# Shaping a nanobody interface against a putative endonuclease

The target was a putative endonuclease from the Rhizobium/Agrobacterium group, possibly a single domain of it: MKGYVYILASKRNGTLYTGVTSDLPGRLFEHQNELTPGFTSRYGVKTLVWFDEYDLVTTAITREKTIKKWPRQWKLNLIEENNPEWEDISWHLMGL

The starting binder was a nanobody: QVQLQESGGGLVQPGGSLRLSCAASGFTFSVFYMSWVRQAPGEGREWVSRISMRGGVTYYADSVKGRFTIARDNVKNTLYLLMDSLKSDDTAVYYCARETFGRPREDGYDYWGQGTQVTVSS

All structures and outcomes here were computed predictions, with no binding measured. Residues are numbered sequentially along each chain, without an antibody numbering scheme.

The nanobody's first binding loop, CDR1, rested Thr28, Val31 and Phe32 against a target helix bearing Leu78, Glu81 and Asn82. Its Tyr33 joined CDR2 residues Met53, Arg54, Val57 and Tyr59 along the target strand from Trp50 to Tyr54. In CDR3, Phe101 reached both strand and helix, while Arg103 formed a salt bridge with target Glu87.

Each step mutated the current lead, the best design so far, and was compared with it.

## Step 1: Arg105Pro

The predicted effect of Arg105Pro was strongly negative. This CDR3 arginine had no steady target contact, yet the variant could not be placed with confidence. Proline restricts backbone shape, but the contacts did not explain the result.

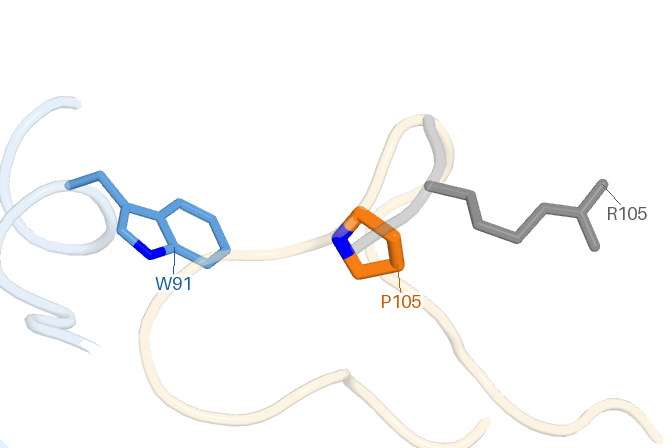
Arg105Pro overlaid on the lead's pose near target Trp91, with the old side chain gray, the new one orange and target residues blue. The close-ups each come from a single predicted structure, whose polar contacts are dashed; the text follows the consensus of the predictions, so the two can differ.

## Step 2: Phe32Ser and Met53Arg

Together, Phe32Ser and Met53Arg were predicted to be highly deleterious, leaving no reliable binding mode. Binder Phe32 had lain against target Glu81 and Asn82, and Met53 against target Trp50 and Asp52. Polar replacements may have undermined either patch.

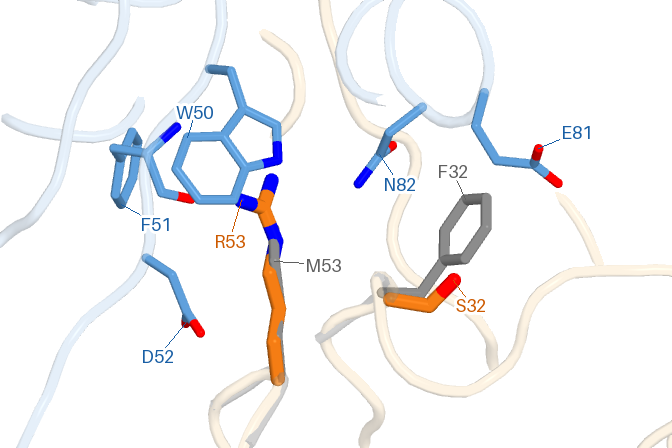
Phe32Ser and Met53Arg overlaid near target Trp50, Asp52, Glu81 and Asn82.

## Step 3: Arg50Leu

Arg50Leu had a large negative predicted effect. This CDR2 arginine had only grazed target Glu53 and His92, but the nanobody's placement became uncertain without it. Its positive charge may have suited the acidic strand.

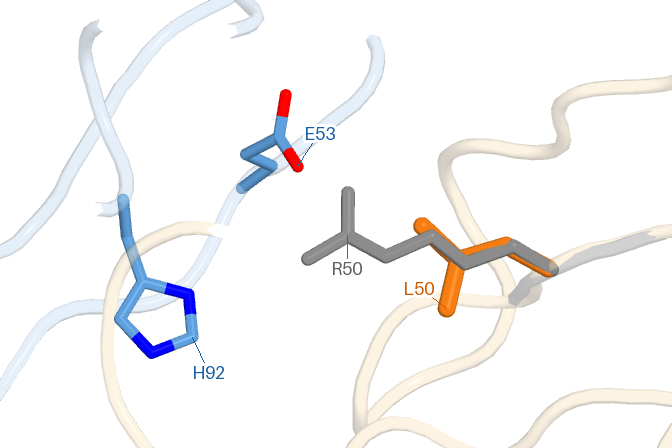
Arg50Leu overlaid near target Glu53 and His92.

## Step 4: Met53Glu

Met53Glu was predicted to be strongly deleterious, and no convincing complex emerged. The methionine had nestled against target Trp50 and Asp52. Glutamate plausibly traded that nonpolar packing for repulsion from the aspartate.

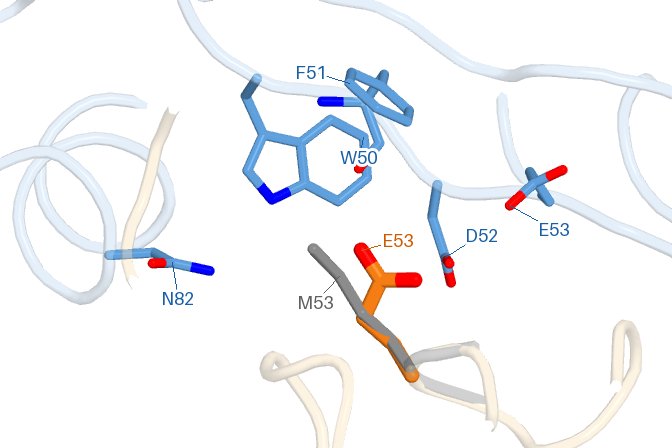
Met53Glu overlaid near target Trp50, Asp52 and Glu53.

## Step 5: Thr28Lys and Arg103Trp

For Thr28Lys with Arg103Trp, the predicted effect was sharply negative, with no dependable pose. Binder Thr28 had hydrogen-bonded to target Glu81, and Arg103 had paired with target Glu87. Tryptophan cannot form that salt bridge, although either mutation could have been responsible.

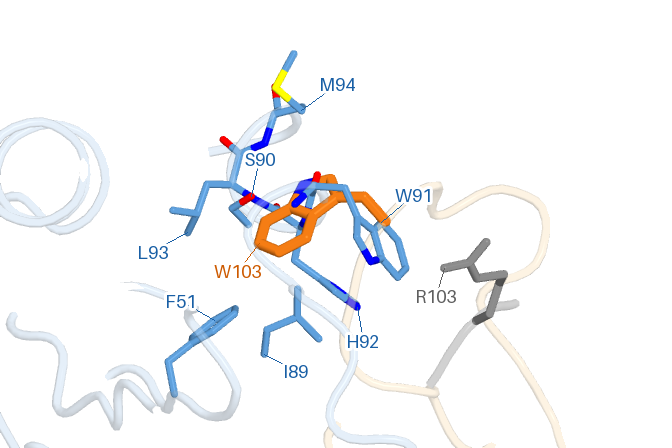
Arg103Trp overlaid near target Ile89, Trp91 and His92.

## Step 6: Arg50His and Gly102Ala

Combining Arg50His and Gly102Ala was predicted to be very deleterious and left the docking unresolved. Binder Arg50 had made only glancing contact, whereas Gly102 had shared a backbone-to-backbone hydrogen bond with target Asn82. Even alanine's methyl group might have disturbed that close approach, but its effect was not isolated.

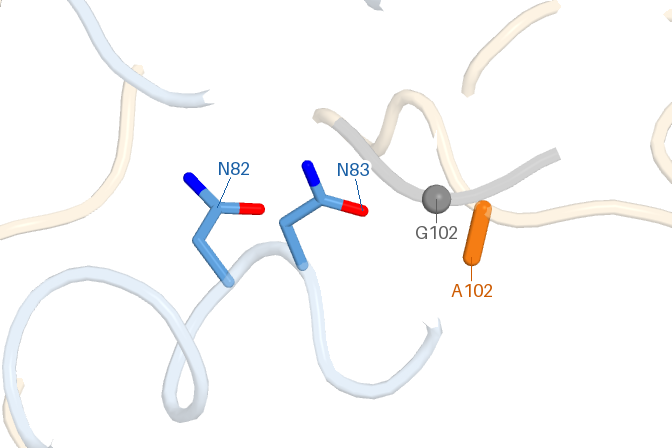
Gly102Ala overlaid near target Asn82 and Asn83.

## Step 7: Tyr59Ser and Phe101Gly

Tyr59Ser plus Phe101Gly had a strongly negative predicted effect. Binder Tyr59 had hydrogen-bonded to target Lys2 and Glu53, while Phe101 had sat among target Trp50, Phe51, Asn82, Asn83, Ile89 and His92. Removing both rings probably cost reach and buried surface, and no clear pose remained.

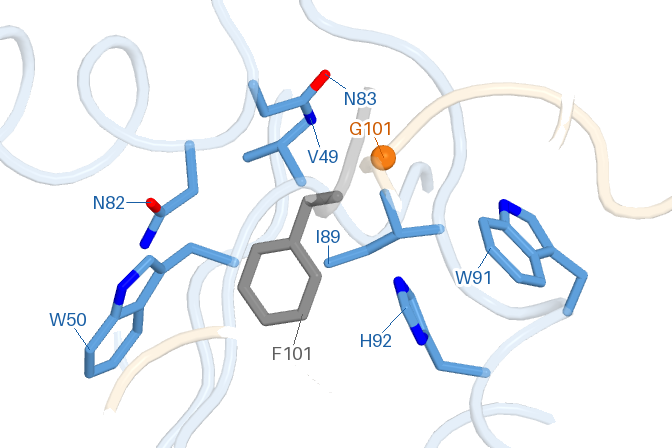
Phe101Gly with target Trp50, Asn82, Ile89 and His92.

## Step 8: Ser52Asp and Phe101Asn

The pair Ser52Asp and Phe101Asn was predicted to be highly deleterious, with no trustworthy placement. In CDR2, Ser52 had brushed target Asp52 and Glu53, unpromising neighbors for another acid. Asparagine also seemed a poor substitute for Phe101 in its partly hydrophobic surroundings.

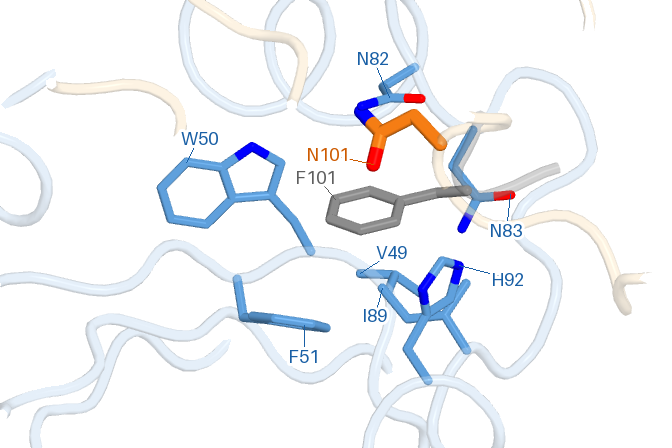
Phe101Asn overlaid near target Trp50, Phe51, Asn82 and Ile89.

## Step 9: Ser52Asn and Phe101Met

With Ser52Asn and Phe101Met, the predicted effect was again strongly negative and the pose uncertain. Methionine kept binder position 101 nonpolar but lacked the flat ring that had met target Trp50 and Phe51. Shape may have mattered there, or the binder's larger Asn52 may have crowded the strand.

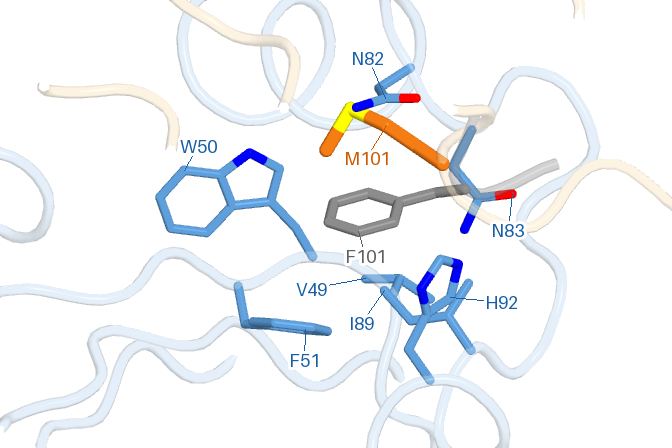
Phe101Met overlaid near target Trp50, Phe51, Ile89 and His92.

## Step 10: Thr100Asp and Gly102Asp

Thr100Asp and Gly102Asp were jointly predicted to be very deleterious, yielding no credible complex. Binder Thr100 had lightly touched target Asn82, Trp91 and His92, and Gly102 had bonded to the Asn82 backbone. The aspartates may have distorted CDR3 or been repelled by nearby target glutamates.

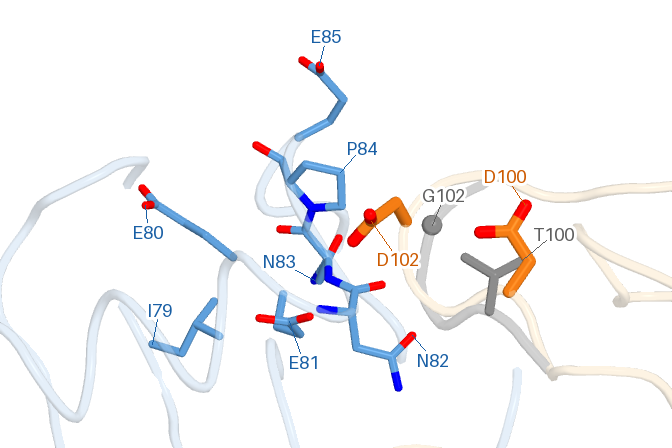
Thr100Asp and Gly102Asp overlaid near target Glu80, Glu81, Asn82 and Glu85.

## Step 11: Val31Tyr and Arg103Gln

The predicted effect of Val31Tyr with Arg103Gln was large and negative, and no pose was well supported. Binder Val31 had fitted against target Leu78 and Glu81, where tyrosine may have been too bulky. Glutamine, meanwhile, removed the charge facing target Glu87. The starting design remained the current lead.

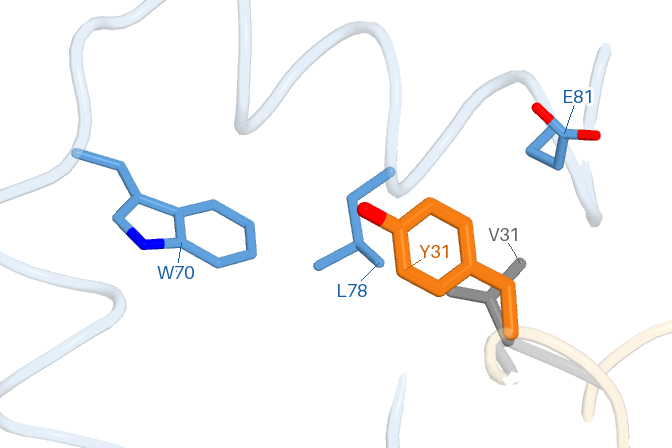
Val31Tyr overlaid near target Trp70, Leu78 and Glu81.

## Step 12: Val31His

Val31His was predicted to be beneficial and was carried forward. Histidine kept valine's packing against target Leu78 and Glu81 and its backbone hydrogen bond to Asn82. It also added a hydrogen bond to Glu81, a plausible source of the gain.

Elsewhere, binder Thr100 gained a hydrogen bond to the target's Asn82 backbone. Binder Phe101 lost one to that residue, and Thr28 and Tyr33 shed some packing.

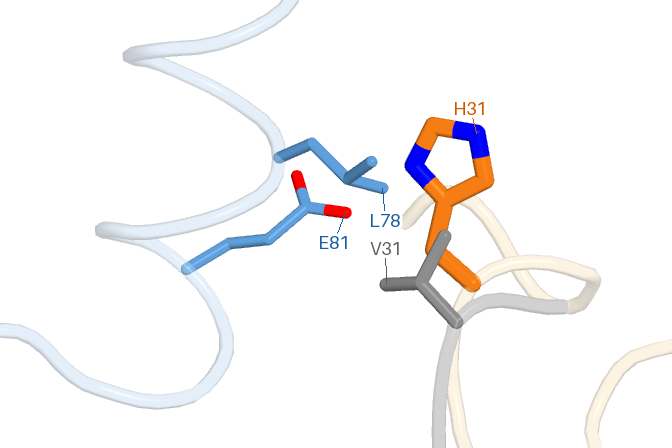
Val31His with target Leu78 and Glu81.

## Step 13: Gly108Arg

Gly108Arg was predicted to be neutral and was not kept. This CDR3 glycine had made no lasting target contact, and arginine merely skimmed target Gly95 and Leu96, apparently too lightly to matter.

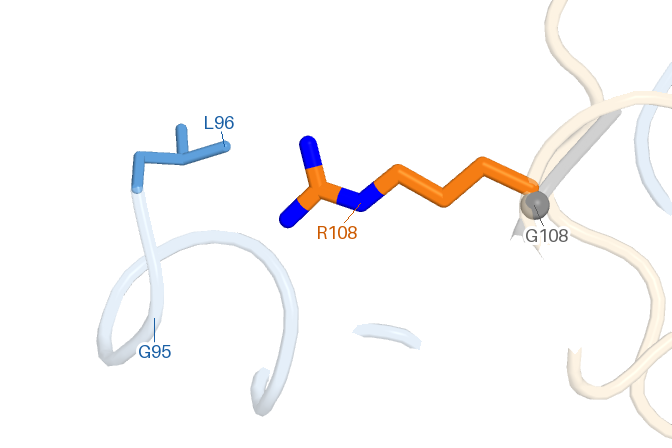
Gly108Arg with target Gly95 and Leu96.

## Step 14: His31Asn and Arg105Pro

His31Asn with Arg105Pro had a positive predicted effect, and the variant became the current lead. Binder Asn31 still hydrogen-bonded to target Glu81 and added bonds to Trp50 and the Leu78 backbone, a role suited to an amide that can both donate and accept. Binder Pro105 settled against target Trp91 and His92, where arginine had held no steady contact.

Arg105Pro alone had been predicted to be strongly deleterious in step 1, so its effect seemed to depend on the accompanying sequence. Neither mutation could take sole credit.

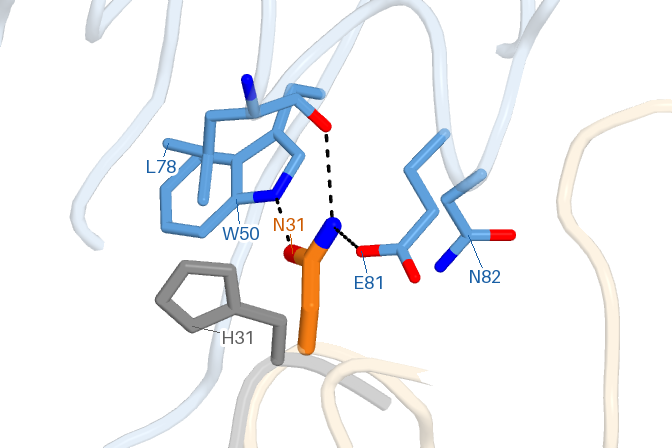
His31Asn with target Trp50, Leu78, Glu81 and Asn82.

## Step 15: Phe32Val and Arg103Gly

Phe32Val plus Arg103Gly was predicted to be highly deleterious, with no reliable docking. Valine probably could not match the reach of binder Phe32 toward target Glu81 and Asn82. The binder's Arg103 backbone had by now been bonding to target His92, an arrangement that flexible glycine might have loosened.

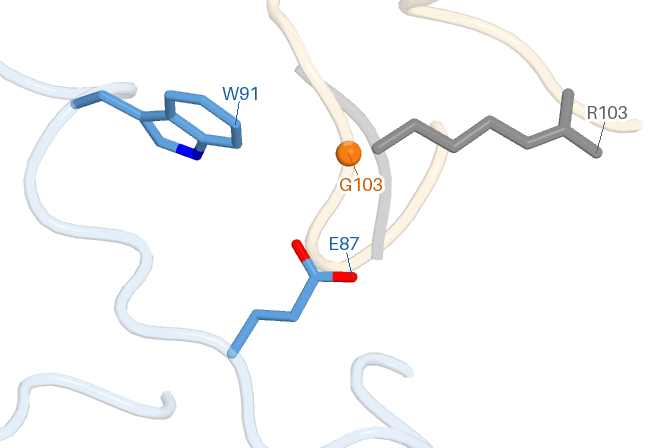
Arg103Gly overlaid near target Glu87 and Trp91.

## Step 16: Phe32Tyr and Met53Val

For Phe32Tyr and Met53Val, the predicted effect was sharply negative and the binding mode unclear. Tyrosine added a hydroxyl to the ring beside target Glu81 and Asn82, while valine shortened the side chain facing target Trp50 and Asp52. Either could have spoiled a close fit.

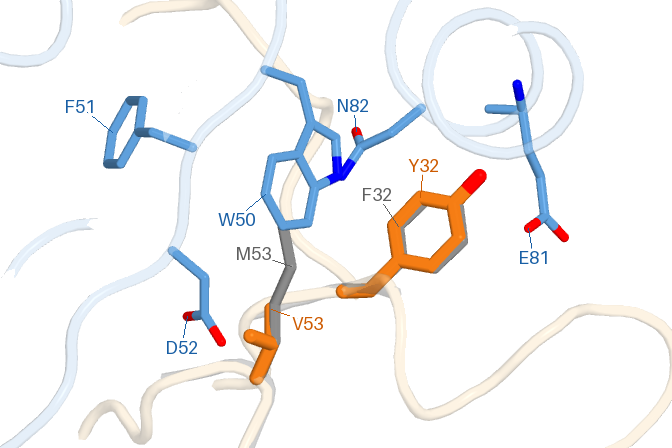
Phe32Tyr and Met53Val overlaid near target Trp50, Asp52, Glu81 and Asn82.

## Step 17: Thr28His and Pro104Ile

Thr28His and Pro104Ile were together predicted to be beneficial, and both were kept. Binder His28 retained threonine's side-chain hydrogen bond to target Glu81 but lost the backbone one. Ile104 gave up proline's contact with target Trp91, while binder Arg103 came to lie against that ring and bonded through its backbone to target Glu87.

Binder Tyr33 shifted its packing from target Phe51 to Asp52, and binder Asn31 lost its bonds to target Trp50 and Leu78. These mixed changes did not clearly explain the gain.

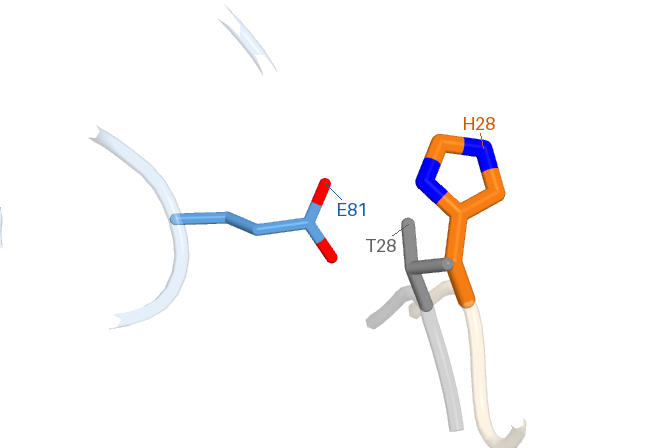
Thr28His with target Glu81.

## What this target wants from a binder

The best design came from step 17 and carried Thr28His, Val31Asn, Pro104Ile and Arg105Pro. Its interface was confidently modelled, and the predicted effect relative to the start was strongly positive.

Its sequence was: QVQLQESGGGLVQPGGSLRLSCAASGFHFSNFYMSWVRQAPGEGREWVSRISMRGGVTYYADSVKGRFTIARDNVKNTLYLLMDSLKSDDTAVYYCARETFGRIPEDGYDYWGQGTQVTVSS

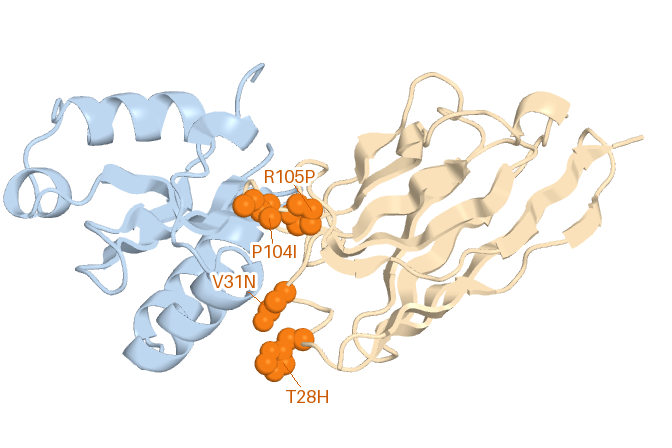
The final complex, with the target pale blue, the binder pale orange and side chains that differ from the start as orange spheres.

At the target's Leu78, Glu81 and Asn82, the predictions favored hydrogen-bonding side chains at binder positions 28 and 31, beside Phe32. Along the acidic strand, they favored the binder's nonpolar Met53 and positive Arg50, with Tyr33, Ser52 and Tyr59 supplying hydrogen bonds. In CDR3, aromatic Phe101 bridged strand and helix, and Arg103 lay against target Glu87 and Trp91.

The clearest substitutions to avoid were glutamate at binder position 53 and leucine at 50, while proline at 105 depended on context. The predictions also disfavored added acids at binder positions 52 and 100 and replacements of Phe32, Phe101, Gly102 or Arg103, although that evidence came only from paired mutations.